# Pairing charge and nonpolar surface on a helical target

A surface that mixes charged and nonpolar side chains poses a double problem: a binder must bury the greasy groups while leaving the charges paired or in water. The helical site on this DUF3606 domain-containing protein from Rhodobacterales was such a surface. All structures and outcomes here were computed, and none was tested by experiment.

Target sequence: MTWDQIARQPDPALPQLRRRFPRIDRDMIVEVGADKEAAIDKIAERHDLTKREADRELDDLLFAMRLRRVAHESRKAMAD

Starting minibinder: SEKEREKLEKLLDVDFEDVSHIVRTIMRAAFVVLDAQPAAPSSPGSKKVFKKYAKKIIELTKEELRKRLKDPKYSPKARRLMRLALAALA

The predicted pose of the binder on its target:
């Protein structure tokens, strides 16, 4: 999952985003839009992280979200 | 000496964090595949679906590692680990 995909439809991603970054809300995502660098800056500011720390954590989170989606699709296919 | 020790501690912390993120990425992909592995015995159809899924997870992991190799924020040690992991996943 990429950041711009989340910015287009933030509601499905919010629960997983908030587990890692509790101070994200929908209004923040709307404000930064598809600008991943702006999102990293806001995440860092709100969670007392450096920009580098927030960038790394967001990379891991986006990858985890992509893996979770593929795993869900695979479980559904195997049940058939 | 104290100043030099402090610089070394900061450098090791940055390297450790970068490497730990790469290790987490690889381990997360491995556990997703292991969790999806069919219990024995399994049908030929279930084995085929699992193999397709495992291949997809491996390709996603390789894609992510290649993307991170282009990212200047990751340290040289983290890049070396990513290159080794890509070779192992080839």
């Amino acid at each position: 999952m990429t950041w711009d995909q989340i910015a287009r439809q933030p509601d499905p991603a919010l629960p997983q985003l908030r587990r890692r970054f509790p101070r994200i809300d929908r209004d923040m995502i709307v404000e930064v839009g598809a600008d991943k660098e702006a999102a990293i800056d806001k995440i860092a500011e709100r969670h007392d992280l450096t920009k580098r720390e927030a960038d790394r954590e967001l990379d891991d989170l986006l990858f985890a979200m992509r893996l979770r989606r593929v795993a869900h699709e695979s479980r559904k296919a195997m049940a058939d | 000496s104290e100043k030099e020790r402090e610089k070394l501690e900061k450098l090791l912390d940055v390297d450790f964090e970068d490497v730990s993120h790469i290790v987490r990425t690889i381990m997360r992909a491995a556990f997703v595949v292991l969790d999806a592995q069919p219990a024995a015995p399994s049908s030929p159809g279930s084995k085929k679906v699992f193999k397709k899924y495992a291949k997809k997870i491996i390709e996603l992991t390789k894609e992510e590692l290649r993307k991170r190799l282009k990212d200047p924020k990751y340290s040289p040690k983290a890049r070396r680990l990513m290159r080794l992991a890509l070779a192992a996943l080839a």

The binder's first helix and the loop after its second helix faced the target's Arg52, Arg56, Glu57, Asp59 and Asp60. Both binder helices also lay against a largely nonpolar stretch from target Phe63 to Met78. Each variant was built on, and compared with, the best design so far, called the reference.

## Along the nonpolar stretch

Ser46→Gln, in the binder's second helix, gave a predicted tighter binder than the starting design. Serine had no lasting contact with the target, whereas the longer glutamine just grazed target Met78. Extra reach may have helped, though so light a touch explains little. This variant became the reference.

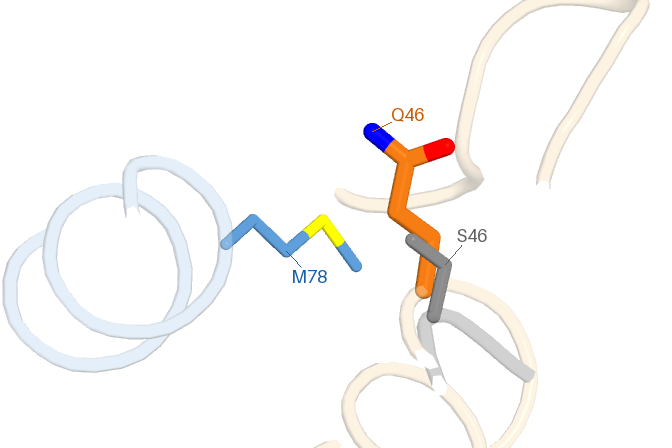
Ser46→Gln beside target Met78, with the old side chain gray, the new one orange and target residues blue, as in the other close-ups. Each close-up shows one of several predicted models, with close polar atoms joined by dashes; some don't hold up in repeat predictions, and the text doesn't count them.

The Ala29→Phe variant, altered in the first helix, underperformed the reference in predicted binding. The ring only brushed target Leu67, as alanine had, and binder Asp18 lost its salt bridge to target Arg52. The added bulk apparently found no useful packing, and alanine stayed.

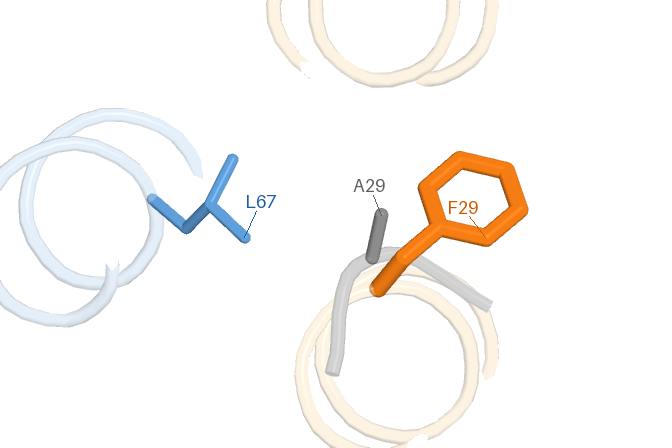
Ala29→Phe near target Leu67.

With Tyr53→Lys, the binder was predicted to grip the target worse. From the second helix, tyrosine had covered target Val70, Glu73, Ser74 and Ala77; lysine rested only on Ser74. Farther away, binder His21 and Arg68 lost polar links to target Asp60, while Arg28 gained one. A thin, charged chain was probably a poor substitute for a broad ring, and the swap was dropped.

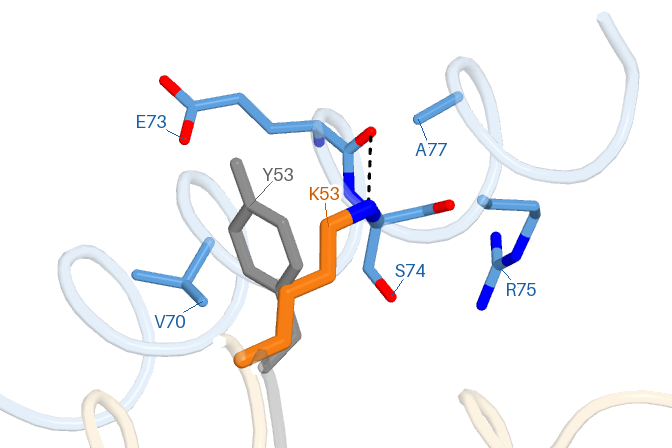
Tyr53→Lys with target Val70, Glu73, Ser74 and Ala77.

Ile57→Trp, one turn along, weakened the modelled interface. Isoleucine had fitted against target Leu67 and Val70, but tryptophan kept only Leu67. Although binder Leu60 now also reached Leu67, the large ring seemed to suit this spot less well than a compact, branched chain. Isoleucine was retained.

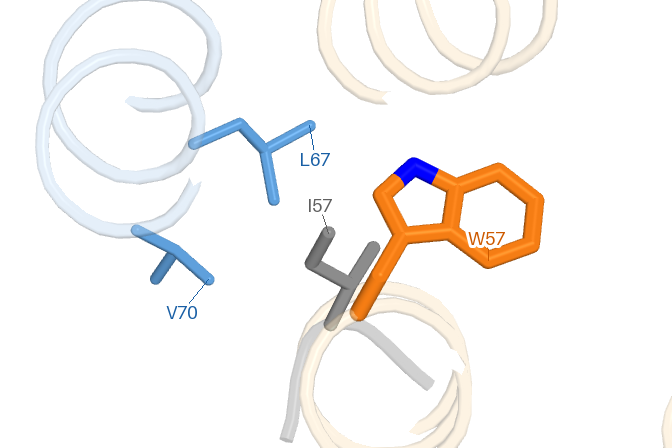
Ile57→Trp beside target Leu67 and Val70.

Together, Tyr53→Arg and Ile57→Lys made a far looser binder in the prediction. No reliable bound arrangement emerged, so new contacts could not be read. Both original residues had packed against target Val70, and placing charges over that surface plausibly carried a heavy cost in lost hydration. The blame could not be divided, and neither swap was kept.

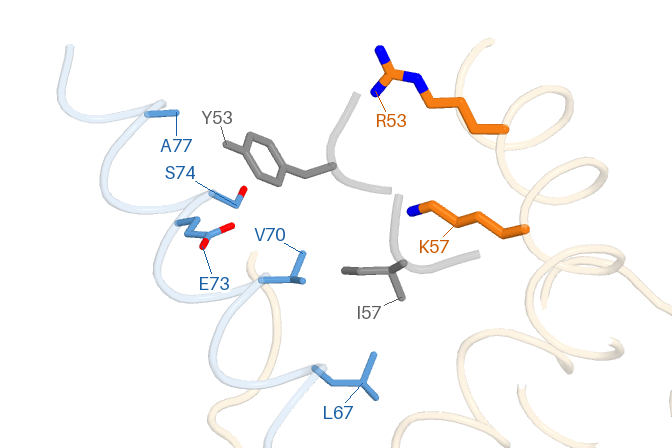
Tyr53→Arg and Ile57→Lys laid onto the earlier design's pose, with target Leu67, Val70, Glu73, Ser74 and Ala77.

## Charged contacts of the loop and helices

Computed binding of the Tyr74→Glu variant fell short of the reference. This loop tyrosine had leaned on target Arg56 and hydrogen-bonded to Asp59. Glutamate traded both contacts for a salt bridge to Arg56, and neighboring binder Lys73 stopped packing against target Asp55. An exposed ion pair seemingly could not replace the ring and its hydroxyl, so tyrosine remained.

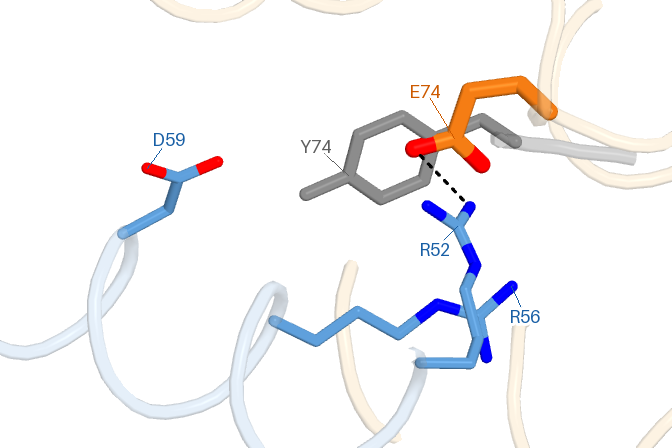
Tyr74→Glu among target Arg52, Arg56 and Asp59.

With Lys67→Arg, in the second helix, the predicted grip was about the same. Arginine added a salt bridge to target Asp59 but, like lysine, sat near the positive target Lys36. Meanwhile binder Tyr74 slipped off target Arg56. Gains and losses may have cancelled, and the reference stood.

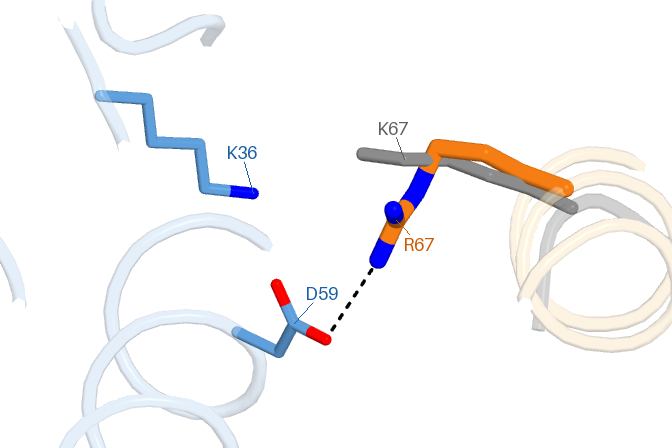
Lys67→Arg with target Lys36 and Asp59.

Lys56→Glu, in the same helix, was calculated to weaken the interface. Either side chain could lie against target Val70, but only lysine formed a salt bridge with target Glu73. With packing preserved, the reversed charge was the likely cause, and lysine was kept.

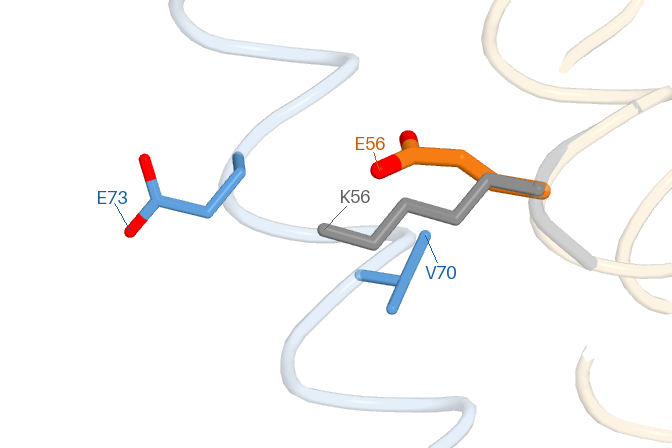
Lys56→Glu beside target Val70 and Glu73.

Asp18→Thr, in the first helix, yielded a binder predicted to be about as tight as the reference. Aspartate's salt bridges to target Arg52 and Arg56 vanished, and threonine made no stable contact. New packing elsewhere, of binder Ile26 on target Phe63 and binder Val33 on target Ala71, may have compensated. The bridges thus looked dispensable, but the swap was not adopted.

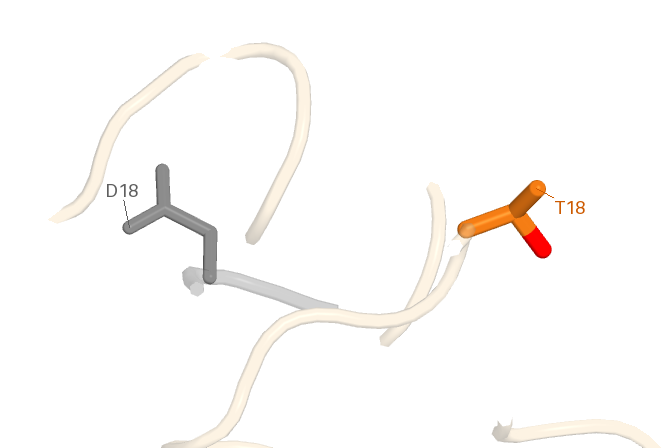
Asp18→Thr, with the old binder laid onto the new pose and no target residue close enough to draw.

The Tyr74→Arg variant trailed the reference in predicted binding. Tyrosine's contacts with target Arg56 and Asp59 gave way to a positive charge close to target Arg52 and Arg56. Repulsion may have contributed, but since glutamate had also fared worse, losing the tyrosine itself was the simpler common explanation. The reference was unchanged.

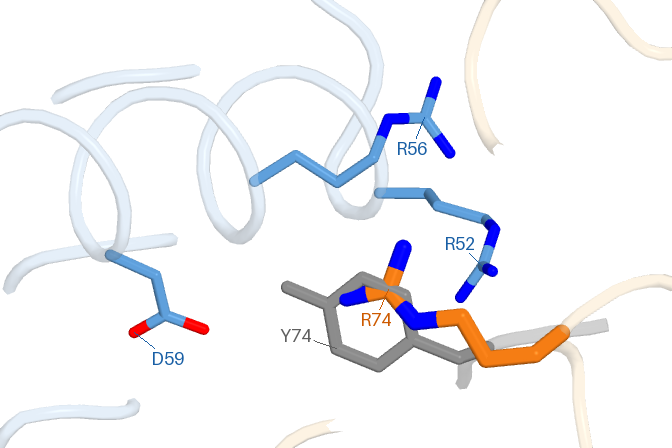
Tyr74→Arg among target Arg52, Arg56 and Asp59.

## The two helices across the site

With His21→Thr and Thr25→Asn, the modelled binder held the target about as well as before. Histidine had packed against target Arg56, Glu57 and Asp60 and hydrogen-bonded to Asp60; threonine made no persistent contact. Asn25 preserved its predecessor's hydrogen bond to Asp60 but left target Phe63. The binder shifted, bringing its Ile22 onto Arg56 and its Ile26 and Ala29 onto Phe63, perhaps offsetting the losses. Neither swap was carried forward.

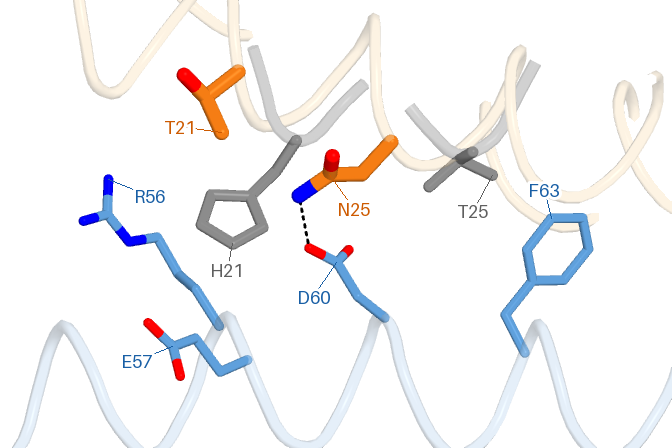
His21→Thr and Thr25→Asn with target Arg56, Glu57, Asp60 and Phe63.

Lys3→Arg with Tyr53→Phe greatly strengthened the predicted interface. Position 3, early in the first helix, had no regular target contact with either residue. Phenylalanine stayed on target Val70 and Ser74 but exchanged Glu73 and Ala77 for Ala71. Binder Arg24 and Arg28 also settled against target Asp60, Arg28 forming a salt bridge, while His21 lost its hydrogen bond there. Shedding the hydroxyl may have let the ring sit better on nonpolar surface, though neither swap was tested alone. Both entered the new reference.

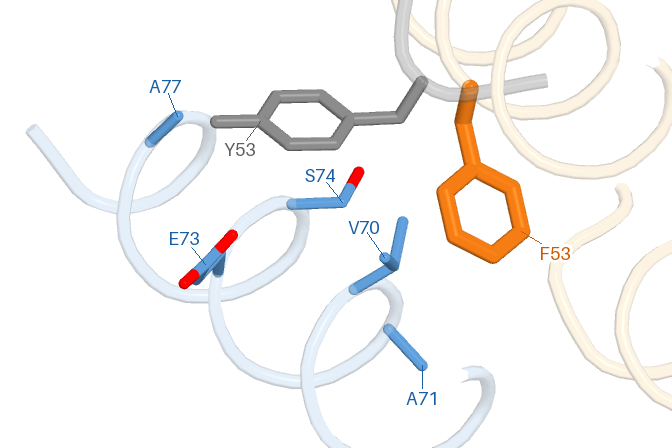
Tyr53→Phe with target Val70, Ala71, Glu73, Ser74 and Ala77.

Val33→Thr, in the first helix, produced a looser predicted binder. Neither residue steadily touched the target, so direct contacts did not explain the result. Binder Arg24 and Arg28 lost packing on target Asp60, and binder Arg68 replaced Arg28 as a salt-bridge partner there. Threonine's hydroxyl may have disturbed the binder's own packing, and valine stayed.

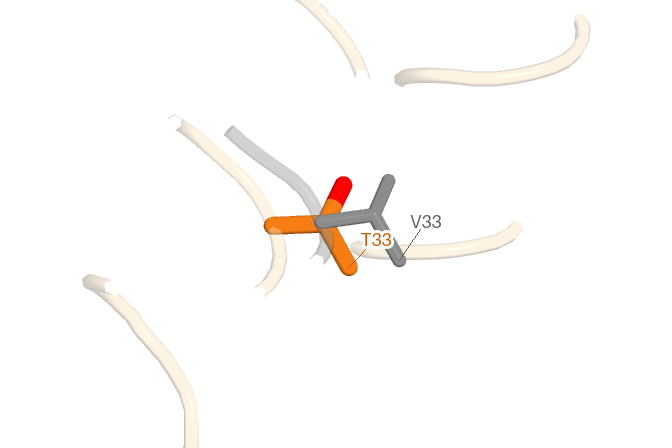
Val33→Thr, with no target residue near enough to be drawn.

The variant combining His21→Gln and Glu64→Asp fell far below the reference in computed binding. Gln21 still lay against target Arg56 and hydrogen-bonded to its backbone, but lost histidine's packing on Asp60, as did binder Arg24. In the second helix, Asp64 remained on target Phe63 and was no longer close to the like-charged Asp59. Poorer coverage of Asp60 may have mattered, yet histidine had been replaced earlier without a net penalty. The size of the loss remained unexplained, and both swaps were discarded.

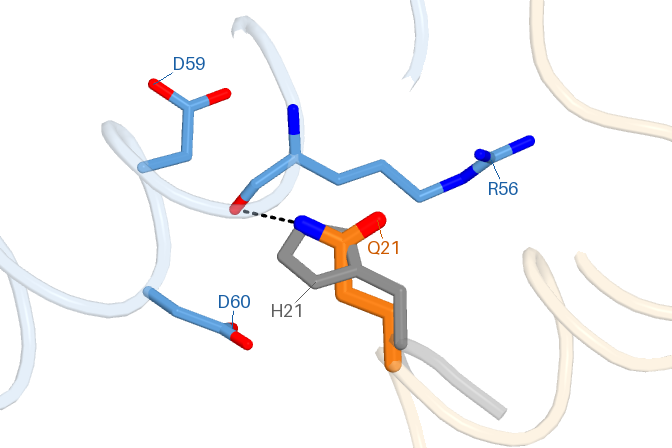
His21→Gln with target Arg56, Asp59 and Asp60.

## Around the target's Asp59

With Arg68→Asn, late in the second helix, the binder was expected to grip the target better. Both side chains only skimmed target Asp59, but neighboring binder Lys67 now formed a salt bridge with it. The smaller, neutral residue may have eased local crowding of positive charge. The bridge alone was a doubtful explanation, since Arg67 had made one without benefit. This variant became the reference.

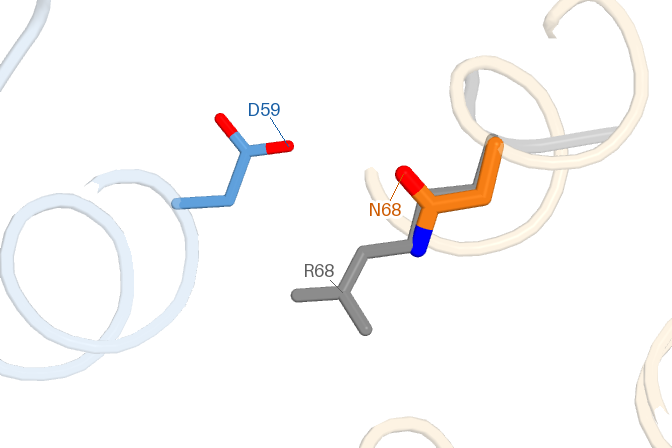
Arg68→Asn near target Asp59.

Gln37→Ile with Asn68→Arg sharply weakened the modelled interface. Position 37, in a binder loop, made no sustained target contact before or after. The restored arginine only grazed target Asp59 and Asp60, the Lys67 bridge to Asp59 disappeared, and binder Arg24 came off its packing with Asp60. Undoing the previous swap presumably explained part of the drop, and isoleucine may have added to it indirectly. Neither was retained.

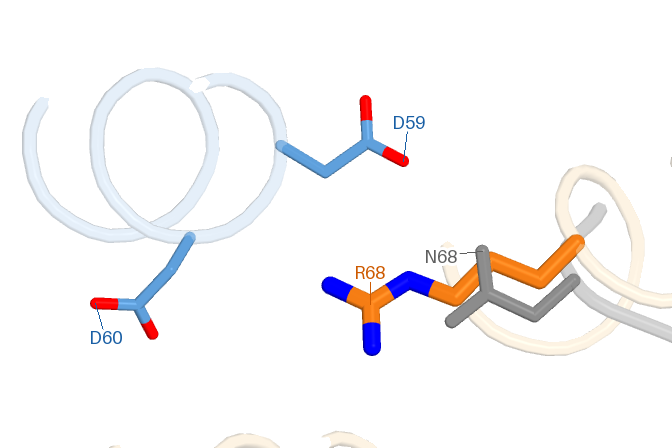
Asn68→Arg near target Asp59 and Asp60.

## What this target wants from a binder

The best design carried Lys3→Arg, Ser46→Gln, Tyr53→Phe and Arg68→Asn. It was predicted to bind far better than the starting design, with a confidently modelled interface.

Final sequence: SEREREKLEKLLDVDFEDVSHIVRTIMRAAFVVLDAQPAAPSSPGQKKVFKKFAKKIIELTKEELRKNLKDPKYSPKARRLMRLALAALA

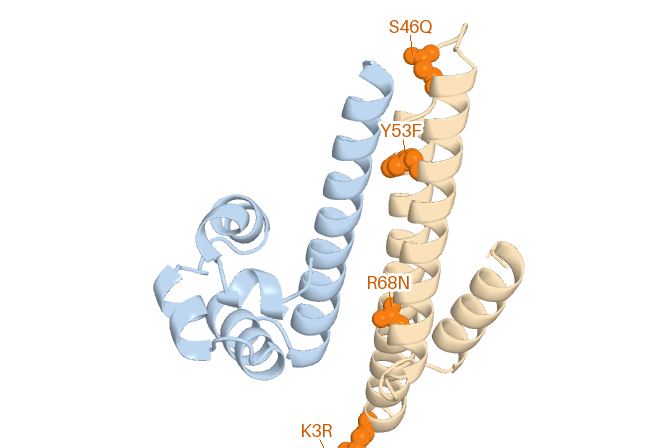
The final complex, with the target pale blue, the binder pale orange and side chains that differ from the start as orange spheres.

On the nonpolar stretch, the predictions favored well-fitted hydrophobic side chains: an aromatic ring at binder position 53 over target Val70, Ala71 and Ser74, and a compact isoleucine at 57 against Leu67 and Val70. The best design used phenylalanine at 53, though its gain came together with Arg3. Binder Val32, Val49 and Leu60 extended this packing.

On the charged patch, the better models placed binder Arg24 and Arg28 against target Asp60, with His21 alongside and Lys67 paired with target Asp59. The predictions also preferred lysine to glutamate at binder position 56, tyrosine to either charge tried at 74, glutamine to serine at 46, and asparagine to arginine at 68.

They argued against positive charge on the 53 and 57 pair, large rings at 29 or 57, threonine at 33, and the combination of Gln21 with Asp64. Salt bridges alone were an unreliable guide: those of binder Asp18 could be lost at no evident cost, while new ones from Arg67 or Glu74 brought no predicted gain.